# Tuning a nanobody against a Salinarimonadaceae PilZ domain

The target is a PilZ domain from Salinarimonadaceae: MLMTPPGTNHRRSERMRSFMAARILYNKGMMKVDCTIRNTSDGGAKLEVSGSVTLPEHFELHIPQRNVTRKVRLAWRQGDFCGVSFLDAAPSGAEAPPDMSDETEEQLRARIRELEGMVTKLNARIQELTSG

The starting nanobody (VHH) is: QVQLQESGGGLVQAGGSLRLSCAASGNTSSIIIVGWYRQAPGKEREFVAAITKLGNADYADSVKGRFTISRDNAKNTVYLQMNSLKPEDTAVYYCASNDGNYWGQGTQVTVSS

Predicted structure:
Amino acid sequence: MLMTPPGTNHRRSERMRSFMAARILYNKGMMKVDCTIRNTSDGGAKLEVSGSVTLPEHFELHIPQRNVTRKVRLAWRQGDFCGVSFLDAAPSGAEAPPDMSDETEEQLRARIRELEGMVTKLNARIQELTSG
Amino acid sequence: QVQLQESGGGLVQAGGSLRLSCAASGNTSSIIIVGWYRQAPGKEREFVAAITKLGNADYADSVKGRFTISRDNAKNTVYLQMNSLKPEDTAVYYCASNDGNYWGQGTQVTVSS
Repeated sequence: MLMTPPGTNHRRSERMRSFMAARILYNKGMMKVDCTIRNTSDGGAKLEVSGSVTLPEHFELHIPQRNVTRKVRLAWRQGDFCGVSFLDAAPSGAEAPPDMSDETEEQLRARIRELEGMVTKLNARIQELTSG
Repeated sequence: QVQLQESGGGLVQAGGSLRLSCAASGNTSSIIIVGWYRQAPGKEREFVAAITKLGNADYADSVKGRFTISRDNAKNTVYLQMNSLKPEDTAVYYCASNDGNYWGQGTQVTVSS
């Protein structure tokens, strides 16, 4: 009885033991509310957030520890707790849609592409210089 | 941006009690969760207890019923009351915030038999 199948029944997602800090985002990111993730499962999460905070039916949940933001739907709410359903299939590190006039993620991505091109050119030069 | 300082550790006989304090300073409004962790020599750091801004607590099974975590939001301080101490509780105890984003320097707890 002490030996179980390899981790399948007792290591599933509903076994979260510690709290995770998170942030609720809505209204195009203008509203930010701190909350605590009490547990998670494949399809949703239980959150602790003050009952005095009004929440929309849909919002984003940012989890700094995992550097991901999930789209969620409010499924139920009771007191200082609520349940949410995940609407996206995979986590992403996306913030609000970019405001193109600011030092945006797009500017950083363009810089990355520029640097990658430089590395490609330098590698090609190294190959040329070392080719026998 | 956040500084955490533990205090209250020391040497105590088995069956005794200690109260640890974790005082937070700096940008304390960003602190949502405060937790206590411990690390004995040669072992991995393990979870002990945590408390949320709303006052809800969680505990490791090994300390349930013996340890109590509490917070005083006015003093930005979290406490860990440790009762019925055992030699197995000997460790350096750390407080941490927001799932380990900020850590204190640790306080030694030694429980002698």

The site lies mostly on target strands, which present Met20, Ala21 and Thr36 alongside the charged Arg23, Asp34 and Glu48. Target loops add Phe19, Val49, Ser50 and Asp80. The binder's CDR1 sits over Ala21 and its neighbours, CDR2 reaches from Phe19 to Asp80, and CDR3 meets Met20 and Ala21.

Numbering is sequential along each chain and follows no antibody scheme. Every swap is in the binder and is judged against the parent, the best design so far. All structures and binding outcomes here are computed, not measured.

## Variant 1: glycine in place of Asn56, asparagine in place of Asp99

Computed binding goes up, and this becomes the parent. In CDR3, Asn99 keeps the aspartate's contact with target Met20 and its hydrogen bond to the Ala21 backbone, while adding a bond to the Phe19 backbone and packing against Gln65. An amide can donate hydrogen bonds as well as accept them, which suits exposed backbone.

In CDR2, Gly56 gives up a hydrogen bond to target Glu48. The gain at 99 plausibly outweighs that loss, though the swaps come together and the pose moves.

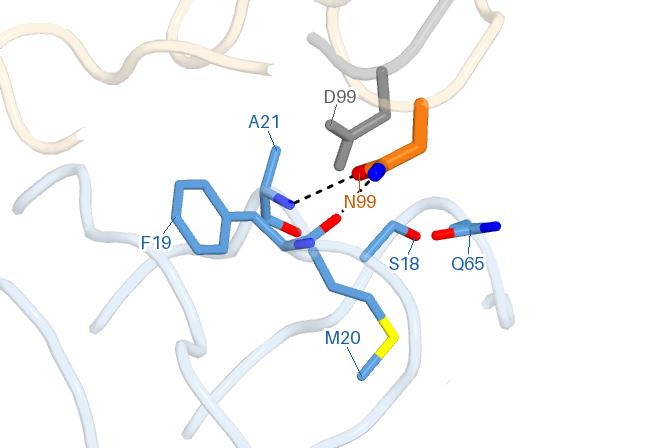
Asparagine in place of Asp99 beside target Phe19, Met20, Ala21 and Gln65, with the old side chain gray, the new one orange and target residues blue. Only one of the repeated predictions is pictured each time, with dashes for its possible hydrogen bonds; the discussion ignores those that don't recur across predictions.

## Variant 2: histidine in place of Ile32, tyrosine in place of Ala50

This pair is predicted to be severely damaging. In the parent, Ile32 of CDR1 rests on target Ala21 and Asp34, while Ala50 of CDR2 grazes Phe19. The variant cannot be placed reliably, so a poor fit of either new ring is only a guess.

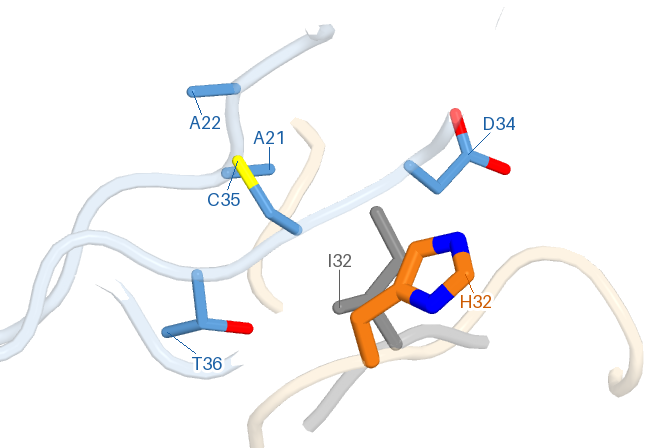
Histidine in place of Ile32, with target Ala21, Asp34 and Thr36.

## Variant 3: asparagine in place of Gly56, threonine in place of Ala57, glutamate in place of Asn101

The combination is predicted to be advantageous, and all three swaps carry forward. The binder repositions, and the restored Asn56 again hydrogen-bonds to target Glu48, now with Asn99 also present. That bond is the likeliest explanation, since Thr57 only brushes target Phe19, as alanine does, and CDR3 position 101 has no lasting contact either way.

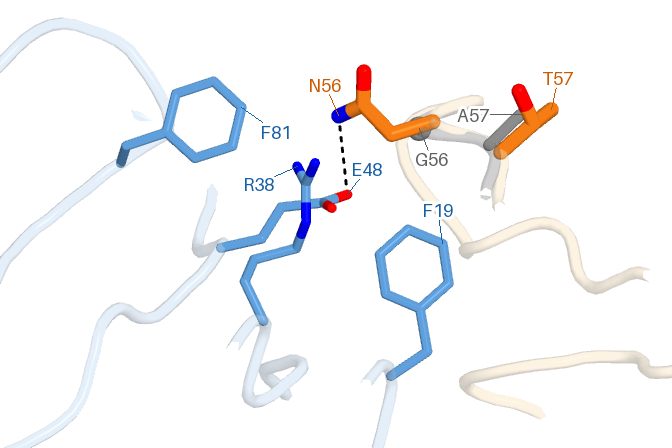
Asparagine in place of Gly56 and threonine in place of Ala57, near target Phe19, Arg38 and Glu48.

## Variant 4: arginine in place of Ser30, serine in place of Ala50, tyrosine in place of Asp58

Computed binding drops sharply. Where Asp58 in CDR2 lies against target Phe19, the tyrosine also reaches Arg17 and Ser18 and bonds to the Arg17 backbone. Arg30 in CDR1 loses serine's faint contact with target Arg23, and position 50 stays at the fringe of Phe19. The pose changes, but these contacts do not explain so large a loss.

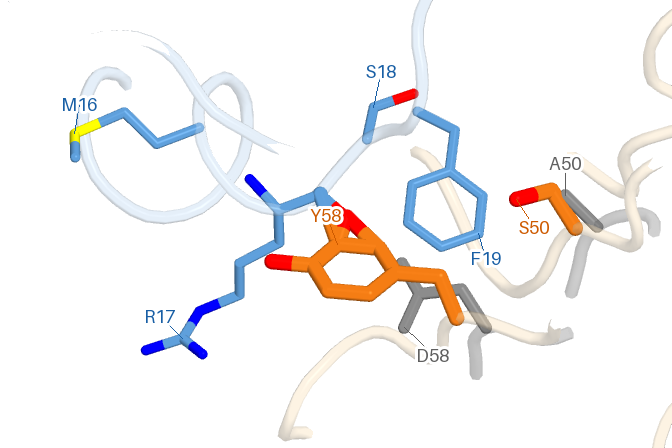
Tyrosine in place of Asp58 and serine in place of Ala50, with target Arg17, Ser18 and Phe19.

## Variant 5: valine in place of Ile33, serine in place of Thr52, aspartate in place of Asn99

Together these are predicted to be very damaging. Ile33 in CDR1 covers target Phe19, Met20, Ala21 and Thr36, whereas the shorter valine hardly reaches Ala21 and Thr36. Ser52 in CDR2 keeps the hydrogen bond to target Glu48 but stops packing against it and Thr36. Asp99 forfeits the bond to the target's Phe19 backbone, and the binder shifts. Each swap is conservative, yet the losses probably add up.

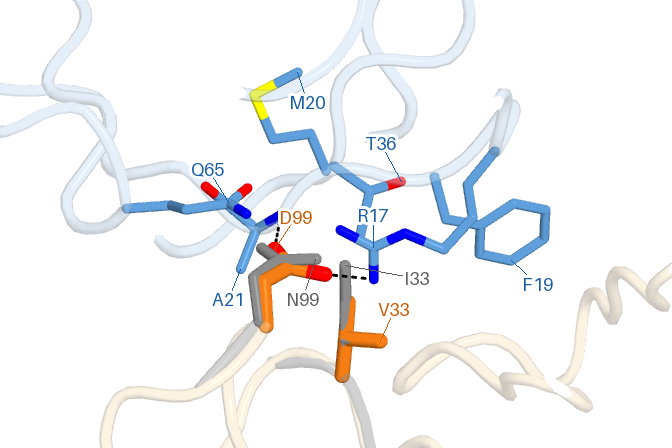
Aspartate in place of Asn99 and valine in place of Ile33 near target Phe19, Met20, Ala21 and Thr36, with the parent laid onto the new pose.

## Variant 6: aspartate in place of Ile32, leucine in place of Thr57

Predicted binding falls far below the parent's, and no trustworthy pose emerges. Aspartate would put a negative charge where isoleucine meets target Ala21 and Asp34, so repulsion and lost hydrophobic packing are reasonable suspects. Leu57, at a position that skims target Phe19 in the parent, may contribute too.

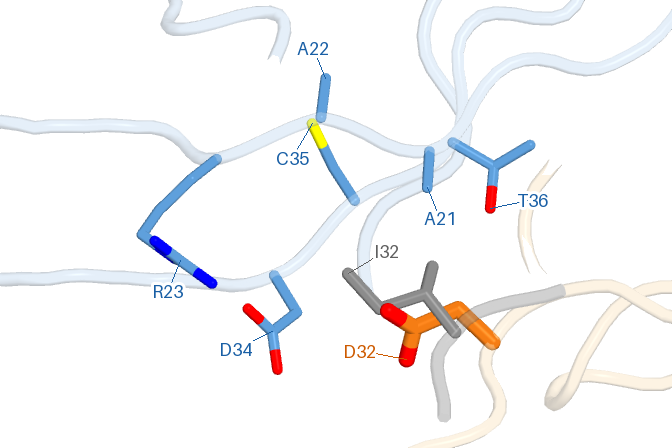
Aspartate in place of Ile32, with target Ala21, Arg23 and Asp34.

## Variant 7: serine in place of Leu54, leucine in place of Asn56, glycine in place of Asp58

Here computed binding goes down. Leu54 in CDR2 spans target Glu48, Val49, Ser50 and Asp80, and serine trades that coverage for a hydrogen bond to Glu48. Binder positions 56 and 52 both lose their bonds to that glutamate, while Gly58 scarcely meets target Phe19. In the altered pose, binder Ser30 gains a backbone hydrogen bond with target Arg23, apparently too little to compensate.

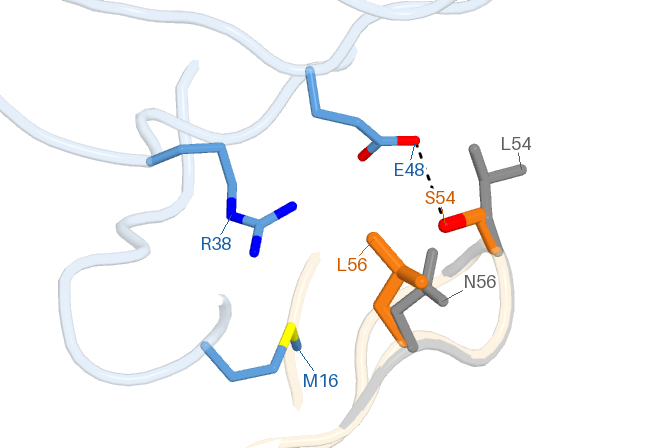
Leucine in place of Asn56 and serine in place of Leu54 near target Arg38 and Glu48, with the parent laid onto the new pose.

## Variant 8: isoleucine in place of Asn56, tyrosine in place of Thr57

The result is a large loss of computed binding. Ile56 still lies against target Glu48 but cannot hydrogen-bond to it, and covering a carboxylate with hydrocarbon may be costly. Tyr57 adds bulk without improving the marginal contact with target Phe19, so it could share the blame.

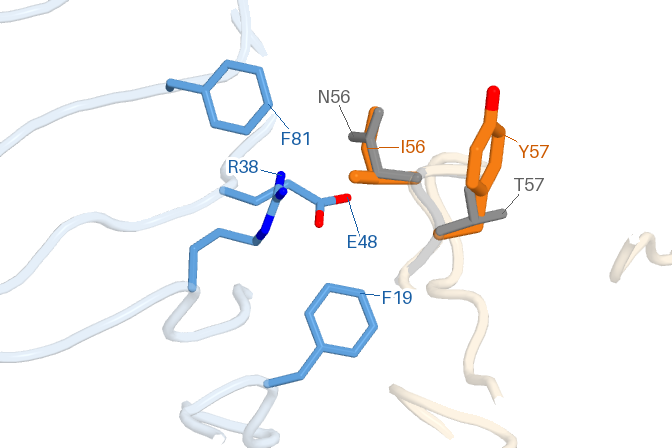
Isoleucine in place of Asn56 and tyrosine in place of Thr57 near target Phe19 and Glu48, with the parent laid onto the new pose.

## Variant 9: histidine in place of Ser29, valine in place of Ala50, alanine in place of Asn56

These swaps are predicted to be tolerated, with no real gain, so the parent stays. Ala56 loses the bond to target Glu48, Val50 settles against Phe19, and CDR1 position 29 remains just within reach of Asp34.

As the pose adjusts, binder Ser30 and Ile32 engage target Arg23, and binder Asp58 forms a salt bridge with target Arg17. Binder Ile33 and Thr52 lose packing against target Phe19 and Glu48, respectively. Gains and losses seem to cancel.

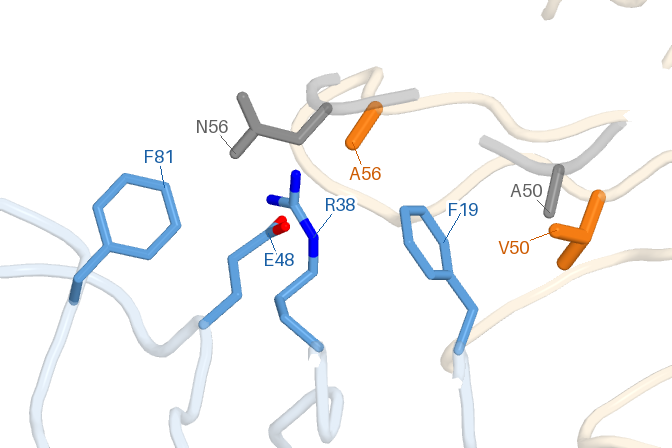
Alanine in place of Asn56 and valine in place of Ala50, with target Phe19, Arg38 and Glu48.

## Variant 10: leucine in place of Ile32, tryptophan in place of Asp58

Computed binding falls steeply, with no dependable pose to inspect. Leucine's different branching may fit target Ala21 and Asp34 less well, or tryptophan may be too large beside target Phe19. This variant cannot separate the two.

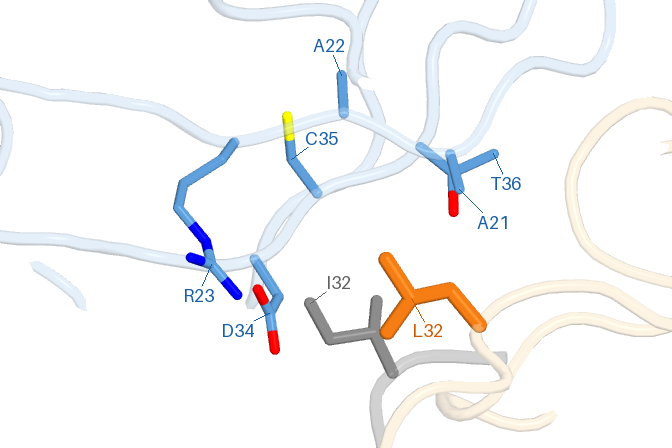
Leucine in place of Ile32, with target Ala21, Arg23 and Asp34.

## Variant 11: alanine in place of Gly55, serine in place of Thr57

Predicted binding is essentially unchanged, and neither swap is kept. CDR2 position 55 makes no stable contact before or after, and Ser57 skims target Phe19 as threonine does. Binder Leu54 loses its packing against target Val49 and Ser50, which suggests that this part of its footprint has some slack.

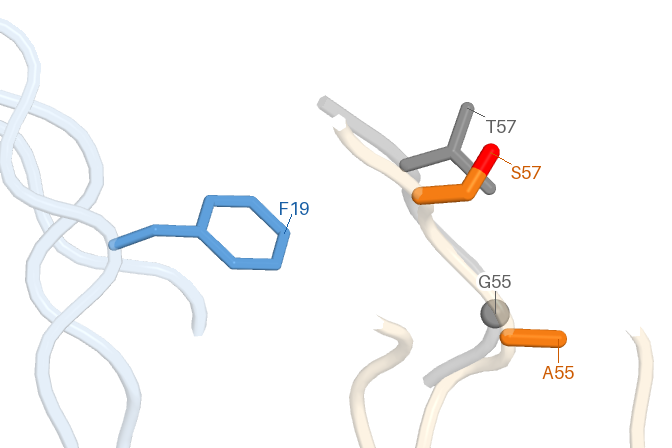
Serine in place of Thr57 and alanine in place of Gly55, with target Phe19.

## Variant 12: tyrosine in place of Ser30, leucine in place of Gly55

The pair is predicted to be damaging. Neither new side chain holds on to the target, and Ser30's light touch on target Arg23 disappears. The contacts explain little, though bulky residues might disturb the shape of these loops.

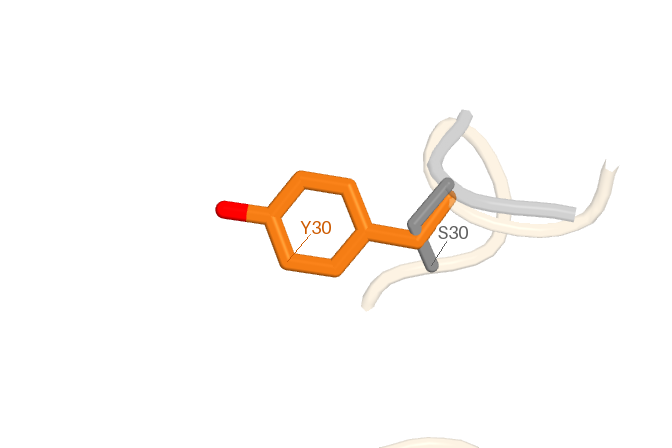
Tyrosine in place of Ser30, with the parent laid onto the new pose and no target residue close enough to draw.

## Variant 13: glutamate in place of Leu54, tyrosine in place of Asn56

Computed binding declines. In a shifted pose, Glu54 still meets target Glu48 and Ser50 but brings its negative charge close to Asp80. Tyr56 leans on target Glu48 and Phe81 without asparagine's hydrogen bond. Repulsion and the missing bond are both plausible costs.

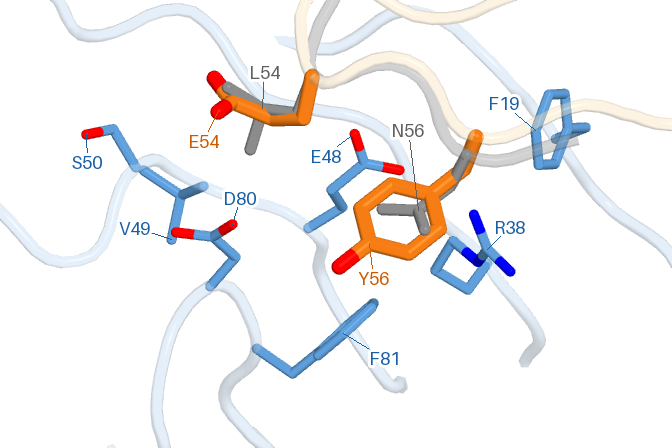
Tyrosine in place of Asn56 and glutamate in place of Leu54, with target Glu48, Ser50, Asp80 and Phe81.

## Variant 14: leucine in place of Ile33, phenylalanine in place of Thr52, histidine in place of Asn98

This set is predicted to be heavily damaging and yields no reliable placement. In the parent, Ile33 and Thr52 share target Phe19 and Thr36, while Asn98 of CDR3 rests on Ala21. Phenylalanine lacks the hydroxyl that bonds to target Glu48, and all three swaps reshape the middle of the interface, so crowding is also possible.

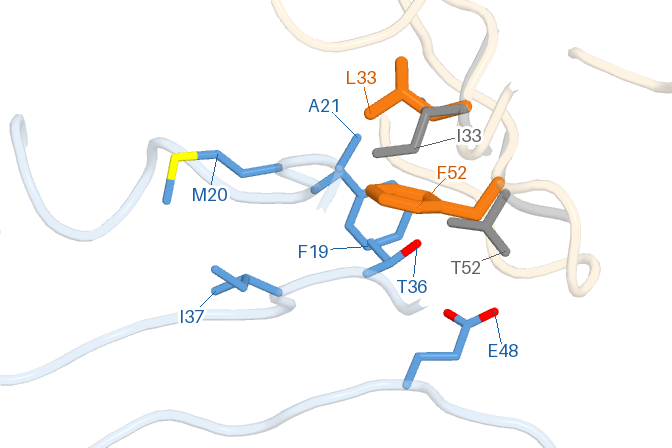
Phenylalanine in place of Thr52 and leucine in place of Ile33 near target Phe19, Thr36 and Glu48, with the variant laid onto the parent's pose.

## Variant 15: proline in place of Lys53, threonine in place of Asn56

Computed binding rises, and both CDR2 swaps are kept. Thr56 preserves the hydrogen bond to target Glu48 and now packs against Phe19, a pairing that suits its hydroxyl and methyl groups. Pro53 gives up lysine's salt bridge to target Asp34 and only grazes Asp34 and Thr36.

The binder also resettles: its Ser30 gains a backbone hydrogen bond with target Arg23, and its Ile32 spreads onto target Ala22 and Arg23. Binder Thr52 stops packing against Glu48 but keeps the hydrogen bond. A closer fit may outweigh the lost salt bridge, though neither swap is tested alone.

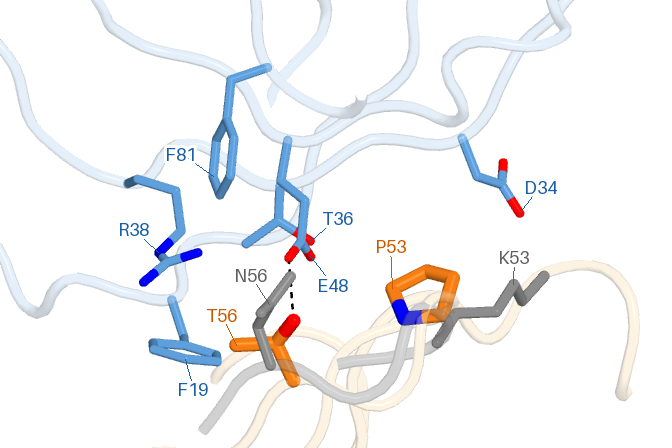
Threonine in place of Asn56 and proline in place of Lys53, with target Phe19, Asp34, Thr36 and Glu48.

## The final design

Variant 15 is the best overall: QVQLQESGGGLVQAGGSLRLSCAASGNTSSIIIVGWYRQAPGKEREFVAAITPLGTTDYADSVKGRFTISRDNAKNTVYLQMNSLKPEDTAVYYCASNNGEYWGQGTQVTVSS

It differs from the start by Pro53, Thr56, Thr57, Asn99 and Glu101. Its predicted binding is far better, with moderate confidence in the modelled interface.

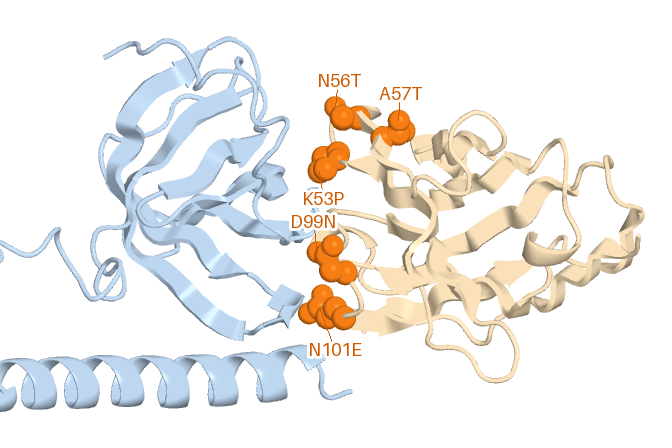
The final complex, with the target pale blue, the binder pale orange and side chains that differ from the start as orange spheres.

## What this target wants from a binder

The predictions favor isoleucines at binder positions 32 and 33, covering the target surface around Ala21. They also favor small hydrogen-bond donors facing target Glu48: threonine at 52, and threonine or asparagine at 56. Glycine or alanine at 56 can be accommodated alongside other swaps.

On the flanks, the preferred binder has hydrophobic Leu54 beside target Glu48 and Asp80, Asp58 against Phe19, and a Ser30 backbone hydrogen bond with Arg23. In CDR3, it keeps Asn98 on target Ala21 and uses the amide of Asn99 to bond to the target backbone.

The predictions argue against replacing either isoleucine, putting acids near target Asp34 or Asp80, and adding bulky side chains at binder positions 30, 56 or 58. Since every variant combines swaps, each of these single-position preferences is an inference.